# Fitting a minibinder to a TipAS domain

A tryptophan, set among methionines, isoleucines and tyrosines, marked our site on the target, a TipAS antibiotic-recognition domain-containing protein from Lactobacillus. Facing it was a 92-residue minibinder.

The target: MTKKADQQTEKNFNKMKVTEANLVRDLQAVVKDPSQIGKLSDKIFQNHQKWLKTIMPNYTPEIHLAIVNSYEKDKRYQSYYDDKAGKGATKALIKIVNEHLAS

The starting binder: SSSEKIRRLKKEIRELLDELREEVAKPEPDPVELERIKKEIREKLDEFFEEAQEHMLDELAASGRAFPPGEDEEGSLDDTFKFKIEVEKAIN

In silico complex, binder last:
Amino acid sequence: MTKKADQQTEKNFNKMKVTEANLVRDLQAVVKDPSQIGKLSDKIFQNHQKWLKTIMPNYTPEIHLAIVNSYEKDKRYQSYYDDKAGKGATKALIKIVNEHLAS
Amino acid sequence: SSSEKIRRLKKEIRELLDELREEVAKPEPDPVELERIKKEIREKLDEFFEEAQEHMLDELAASGRAFPPGEDEEGSLDDTFKFKIEVEKAIN
Repeated sequence: MTKKADQQTEKNFNKMKVTEANLVRDLQAVVKDPSQIGKLSDKIFQNHQKWLKTIMPNYTPEIHLAIVNSYEKDKRYQSYYDDKAGKGATKALIKIVNEHLAS
Repeated sequence: SSSEKIRRLKKEIRELLDELREEVAKPEPDPVELERIKKEIREKLDEFFEEAQEHMLDELAASGRAFPPGEDEEGSLDDTFKFKIEVEKAIN
């Protein structure tokens, strides 16, 4: 019989990594061509939301907003997304999430 | 601190893994002792992962900062998952 508990942890980790890769891919497209932001914004939002849900048992939109707004103050996240997807990627992500959730 | 507790739990789990390896290496390993050690590792590992998640939420609430998503940093989200996976494979 397979060892179900460690398979679930590894399955969740793999889902997180795939979601992260898809987010980076779409942010790359927006950085290279800013006219794509309208087309890709829903997917970028949904993948960032899904990524957070893999690491947080009690996701809320309020926590999601707090996280992305912290990115402006935290150079670790600014470097991470910009290094992987290009300069401006973090700003695009912050804008997209705020537009989806701010009311 | 929550960060200190997480570090302590990792150390305790590593010490228990050493204890498990020592028991397995005996000419006649005691199945009761093996299960006792594995149970303790599972309990500490659950506590470790809960503390890591709680620490991230506390950092967000207190400062608006999150765990870095970086793959290579000690204490990162990737490191936390990788540690849990490695320990689970070692005991299951």

Every structure here was modelled, and every verdict on binding was a prediction rather than a measurement. Mutations were always in the binder, and each mutant was compared with the parent sequence, the best design up to that point.

## 1. Gly64 to Arg, Phe81 to Leu, Glu88 to His

The backbone of loop residue Gly64 had hydrogen-bonded to target Ser70. On binder helix 3, Phe81 had rested against target Phe13 and Met16, while Glu88 met target Asp6 and hydrogen-bonded to Thr9.

The mutant ranked far worse and could not be placed reliably. Lost loop flexibility or aromatic surface may have contributed.

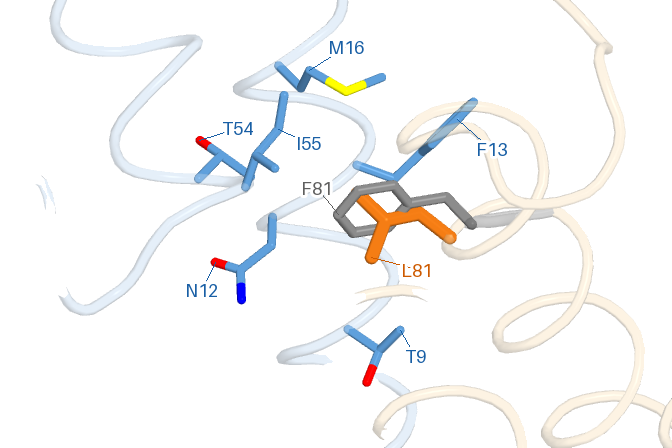
Phe81 to Leu, with the old side chain gray, the new one orange, and target residues including Phe13 and Met16 blue. Dashes in these pictures mark polar contacts in a single prediction; the description keeps to bonds found in a majority of the models.

## 2. Pro68 to Leu, Glu88 to Gln

Pro68, in the loop, had only grazed target Tyr77, and Glu88 lay against target Asp6 and Thr9.

This was a better predicted binder and became the parent sequence. Leu68 made fuller contact with Tyr77, and Gln88 hydrogen-bonded to both Asp6 and Thr9. Either the added hydrophobic contact or the removal of a negative charge beside an aspartate could have helped.

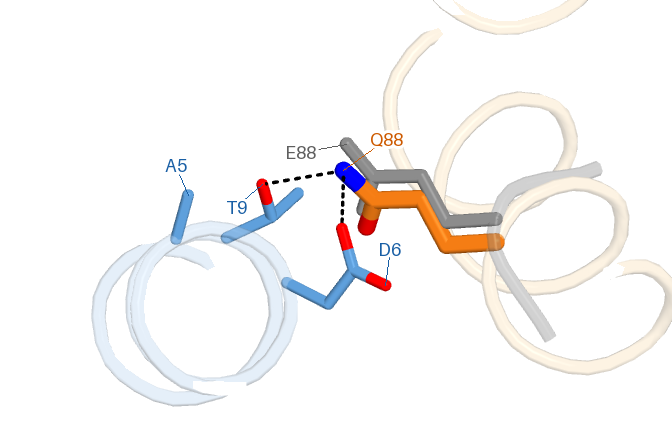
Glu88 to Gln beside target Ala5, Asp6 and Thr9.

## 3. Met56 to Tyr, Phe81 to Trp

The binder's Met56, on helix 2, had no lasting partner. Phe81 by now lay among target Thr9, Asn12, Phe13 and Met16.

The pair scored far below the parent sequence. No dependable complex emerged, so whether the larger rings caused crowding remained a guess.

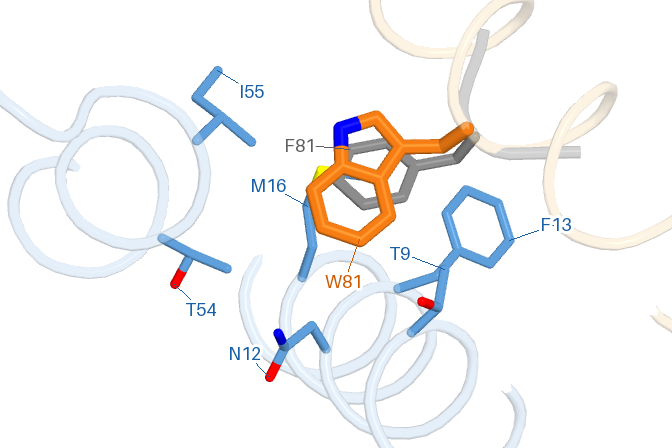
Phe81 to Trp near target Thr9, Asn12, Phe13 and Met16.

## 4. Leu57 to Phe, Phe67 to Leu, Lys84 to Leu

Leu57 on helix 2 had brushed target Met56, and Lys84 on helix 3 had touched target Thr9. Loop residue Phe67 had occupied a hydrophobic patch of target Trp51, Ile55, Met56 and Ile67.

The modelled interface deteriorated sharply, leaving the binder's position uncertain. Leucine may have fitted that patch poorly, though any of the mutations could have been responsible.

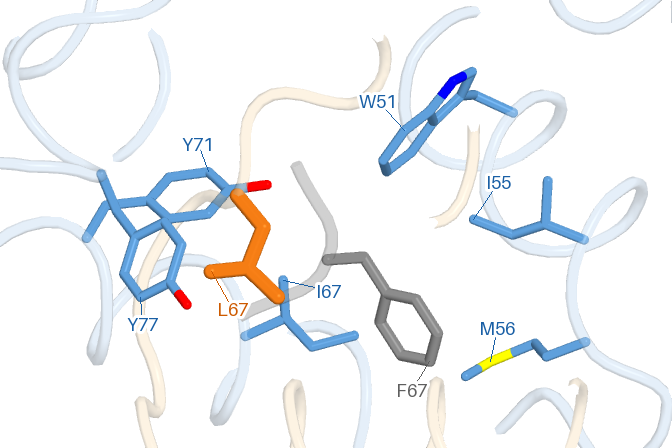
Phe67 to Leu, overlaid on the parent's pose, near target Trp51, Ile55, Met56 and Ile67.

## 5. Arg42 to Gln, Arg65 to Lys, Glu73 to Met

Arg42 on helix 2 had reached target Thr2. In the loop, Arg65 had leaned on target Tyr77, while Glu73 had no regular partner.

The result was a much poorer predicted binder with no trustworthy placement. Perhaps lysine could not replace arginine's flat guanidinium group against a ring, but that mutation was not tested alone.

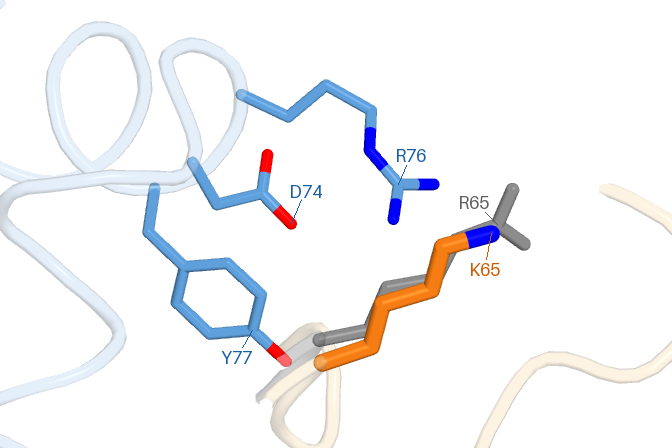
Arg65 to Lys beside target Asp74, Arg76 and Tyr77.

## 6. Gly70 to Ala, Leu77 to Lys

Loop residue Gly70 had skimmed target Lys17, Glu20 and Tyr80. Leu77, on helix 3, had nestled against target Trp51 and Ile55.

These mutations were expected to hurt badly, and the docking was unresolved. The cost of burying a charge against hydrophobic side chains was a likely reason.

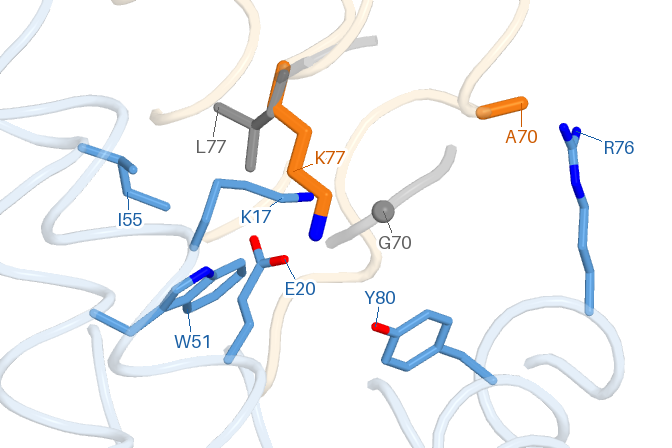
Leu77 to Lys and Gly70 to Ala, overlaid on the parent's pose, near target Glu20, Trp51, Ile55 and Tyr80.

## 7. Met56 to Tyr, Phe67 to Pro, Phe81 to Trp

Binder Met56 still lacked a partner, Phe67 covered the patch around target Trp51, and Phe81 faced target Phe13 and its neighbours.

This mutant ranked better, and all three mutations were carried forward. Tyr56 lightly touched target Ile55, Trp81 extended to target Thr54, and Pro67 met Ile55 while its backbone hydrogen-bonded to target Tyr77. Only Pro67 separated this design from mutant 3, so proline made the difference in this background. Its ring restricts the backbone and may have shaped the loop to accommodate the larger aromatics.

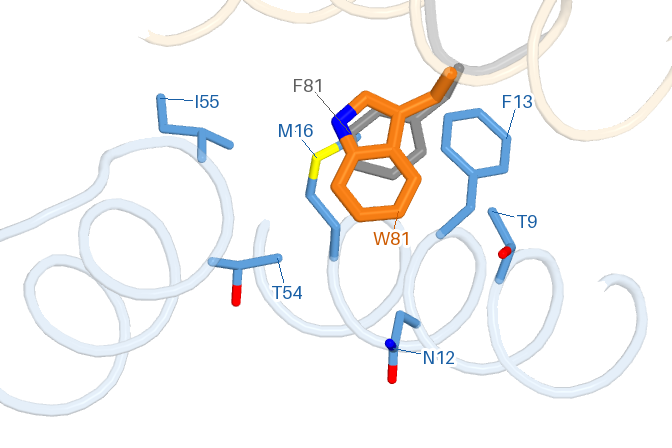
Phe81 to Trp among target Thr9, Phe13, Met16 and Thr54.

## 8. Gln53 to Arg, Pro69 to Asp, Leu77 to Met

Gln53 on helix 2 had touched target Pro57. Loop residue Pro69 had sat among target Glu20, Trp51, Tyr77 and Tyr80, and Leu77 against target Met16, Trp51 and Ile55.

The mutant scored far below its parent, without a credible binding arrangement. Asp69 was one suspect, since it would bring a negative charge toward aromatic rings and a glutamate.

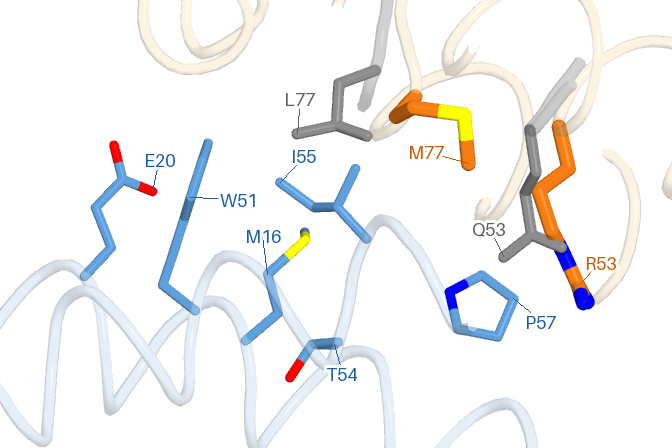
Gln53 to Arg and Leu77 to Met near target Met16, Trp51, Ile55 and Pro57.

## 9. Asp72 to Asn, Leu77 to Val

Asp72, in the loop, had made no consistent contact, whereas Leu77 faced target Met16, Trp51 and Ile55.

The modelled interface improved, giving a new parent sequence. Val77 kept the same partners, and Asn72 remained unengaged. Elsewhere, binder Leu60, Ala66 and Pro67 gained contact with target Ala66, Tyr71 and Ile67 respectively, although Pro67 lost its hydrogen bond. The smaller valine may have let the binder settle differently, or the removed charge may have mattered.

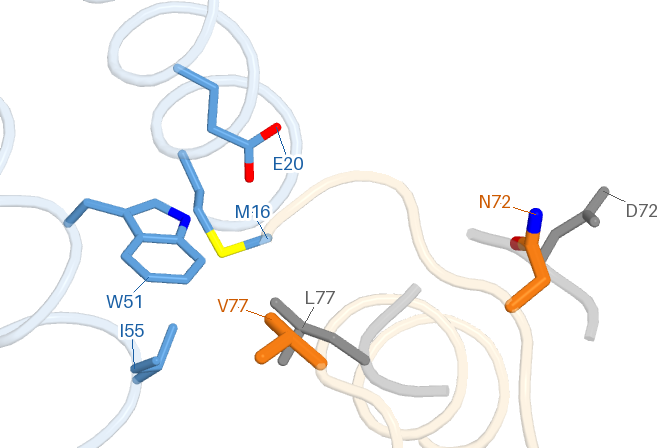
Leu77 to Val and Asp72 to Asn with target Met16, Glu20, Trp51 and Ile55.

## 10. Trp81 to Tyr, Gln88 to Phe

Trp81 had spanned target Thr9, Asn12, Phe13, Met16 and Thr54. Gln88 had touched target Ala5 and Asp6 and hydrogen-bonded to Thr9.

This mutant ranked far worse. Tyr81 retained only Thr9 and Phe13, while Phe88 kept its neighbours but could not form the hydrogen bond. Both losses plausibly counted.

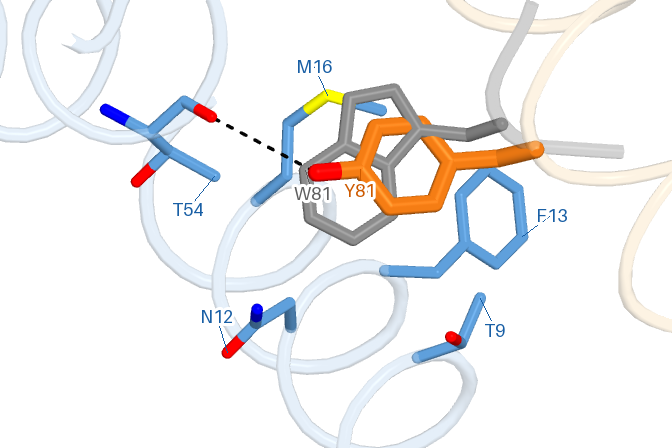
Trp81 to Tyr beside target Thr9, Phe13 and Met16.

## 11. Trp81 to Tyr, Lys89 to Glu

Trp81 had the same partners as before, and Lys89, further along helix 3, had touched target Asp6 and formed a salt bridge with Glu10.

The mutant was a poorer predicted binder. This time Tyr81 kept most of the packing and hydrogen-bonded to the backbone of target Thr54. Glu89, however, faced Glu10 with a like charge, so repulsion probably contributed.

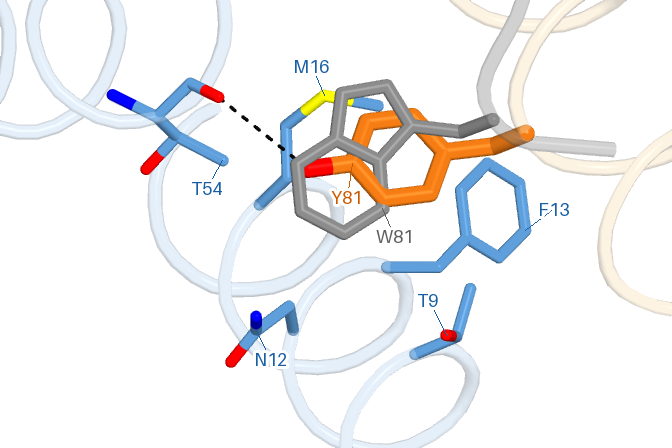
Trp81 to Tyr with target Asn12, Phe13, Met16 and Thr54.

## 12. Arg42 to Leu, Asp78 to Glu

Arg42 no longer had a steady partner. Asp78, on helix 3, had touched target Phe13 and paired with Lys17, close to Glu20.

The mutant scored far below the parent sequence, and its placement was unreliable. A longer acid might have strayed toward Glu20, but the contacts did not explain so large a drop.

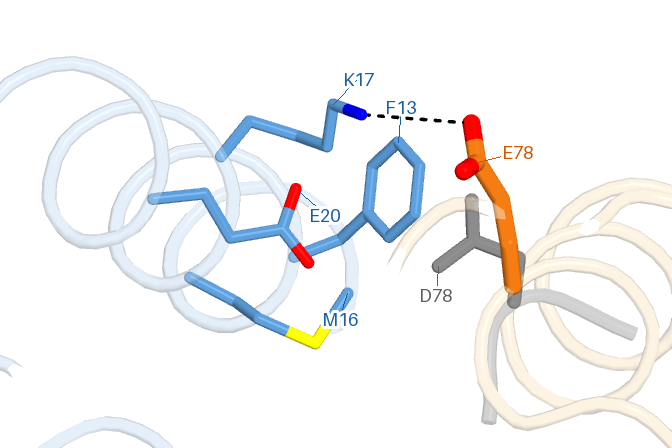
Asp78 to Glu near target Phe13, Lys17 and Glu20.

## 13. Pro67 to Leu, Ile85 to Glu

Pro67 had lain against target Ile55 and Ile67, and Ile85 on helix 3 against target Thr9, Glu10 and Phe13.

Together the mutations were expected to hurt severely, and no clear complex was obtained. They may have loosened the loop while placing an acid beside Glu10.

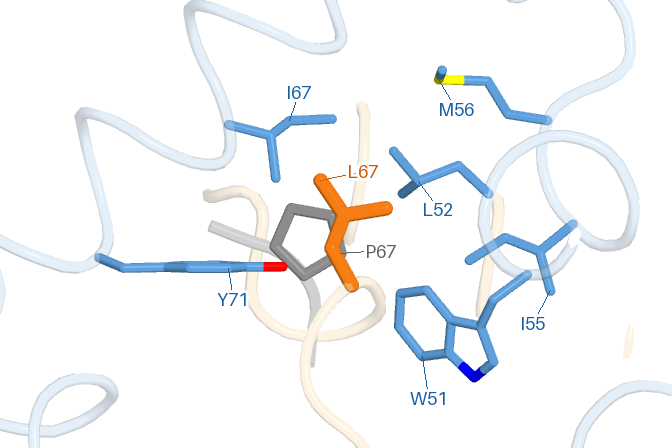
Pro67 to Leu among target Trp51, Ile55 and Ile67.

## 14. Leu60 to Ile, Asp78 to Phe

Leu60 on helix 2 had contacted target Ala66, and Asp78 had held the salt bridge to target Lys17.

The modelled interface deteriorated greatly, with no settled orientation. Phenylalanine could not pair with lysine, a plausible cause, although isoleucine's branching might also have disturbed the helix.

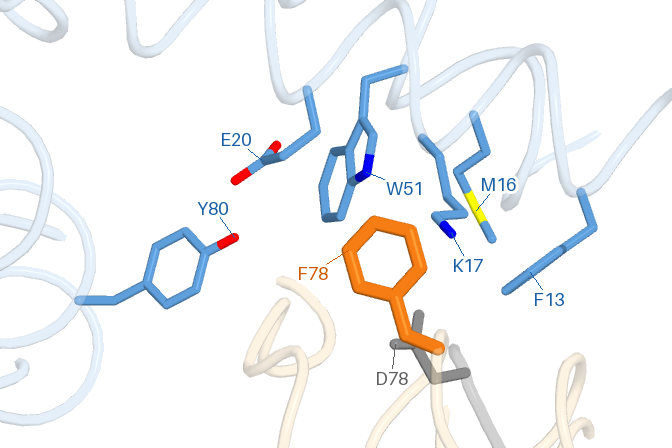
Asp78 to Phe near target Phe13, Met16, Lys17 and Glu20.

## 15. Lys38 to Thr, Ala66 to Pro, Leu68 to Pro

Lys38 on helix 2 had no stable contact. The binder's Ala66 had touched target Ile67 and Tyr71, and Leu68 had reached target Tyr71, Tyr80 and Tyr81.

This was a far poorer predicted binder, with uncertain geometry. An unbroken run of prolines from 66 to 69 may have bent the loop away from the tyrosines.

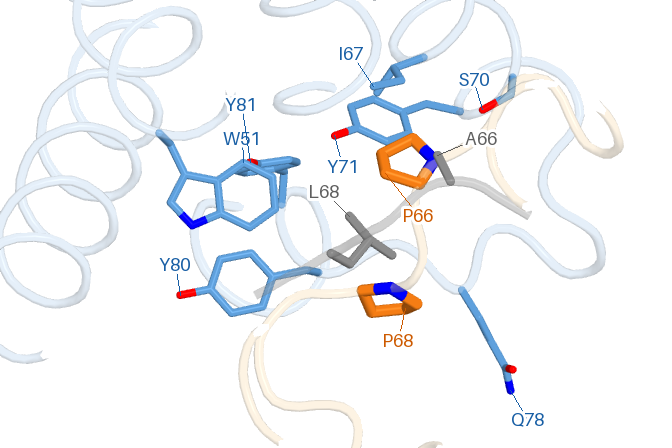
Ala66 to Pro and Leu68 to Pro, overlaid on the parent's pose, near target Ile67, Tyr71, Tyr80 and Tyr81.

## 16. Pro67 to Phe, Asn92 to Asp

Pro67 had faced target Ile55 and Ile67, while the terminal Asn92 had hydrogen-bonded to target Asp6.

The mutant ranked far worse and could not be docked convincingly. As in mutant 3, Phe67 seemed a poor companion for Tyr56 and Trp81, though Asp92 might also have repelled Asp6.

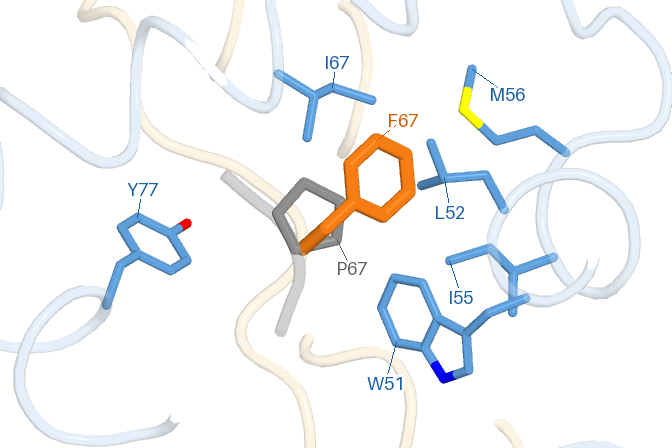
Pro67 to Phe among target Trp51, Ile55, Met56 and Ile67.

## What the predictions favored

Mutant 9 was the best design overall and ranked far better than the start. It carried the new residues Tyr56, Pro67, Leu68, Asn72, Val77, Trp81 and Gln88.

Its sequence: SSSEKIRRLKKEIRELLDELREEVAKPEPDPVELERIKKEIREKLDEFFEEAQEHYLDELAASGRAPLPGENEEGSVDDTWKFKIEVQKAIN

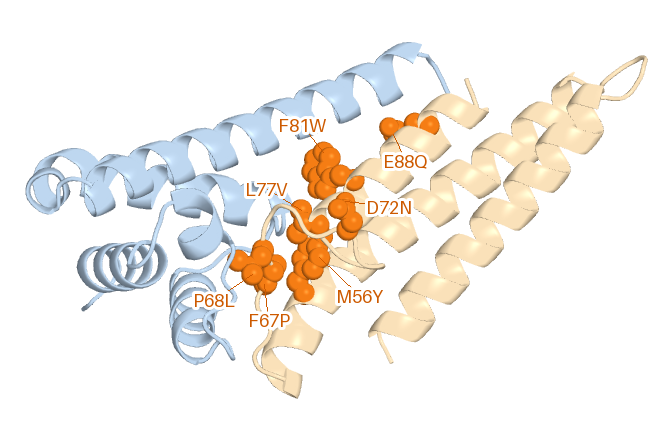
The final complex, with the target pale blue, the binder pale orange, and side chains that differ from the start as orange spheres.

Because mutations came in groups, most preferences were inferences. In the binder's loop, the predictions favored proline at 67, the best-supported choice, with leucine at 68 and proline at 69 against the target's aromatic rings. Tyr56, Leu57 and Leu60 added hydrophobic contact from helix 2.

On helix 3, they favored a compact hydrophobic residue at 77 against target Trp51, with a broad aromatic at 81 and isoleucine at 85 around target Phe13. The polar positions matched their neighbours: aspartate at 78 for target Lys17, lysine at 89 for target Glu10, and neutral amides at 88 and 92 near target Asp6.

The predictions argued against charges at 69 or 77, acids at 85, 89 or 92, a smaller replacement for Trp81, prolines at 66 and 68, and a bulky residue at 67 alongside Tyr56 and Trp81.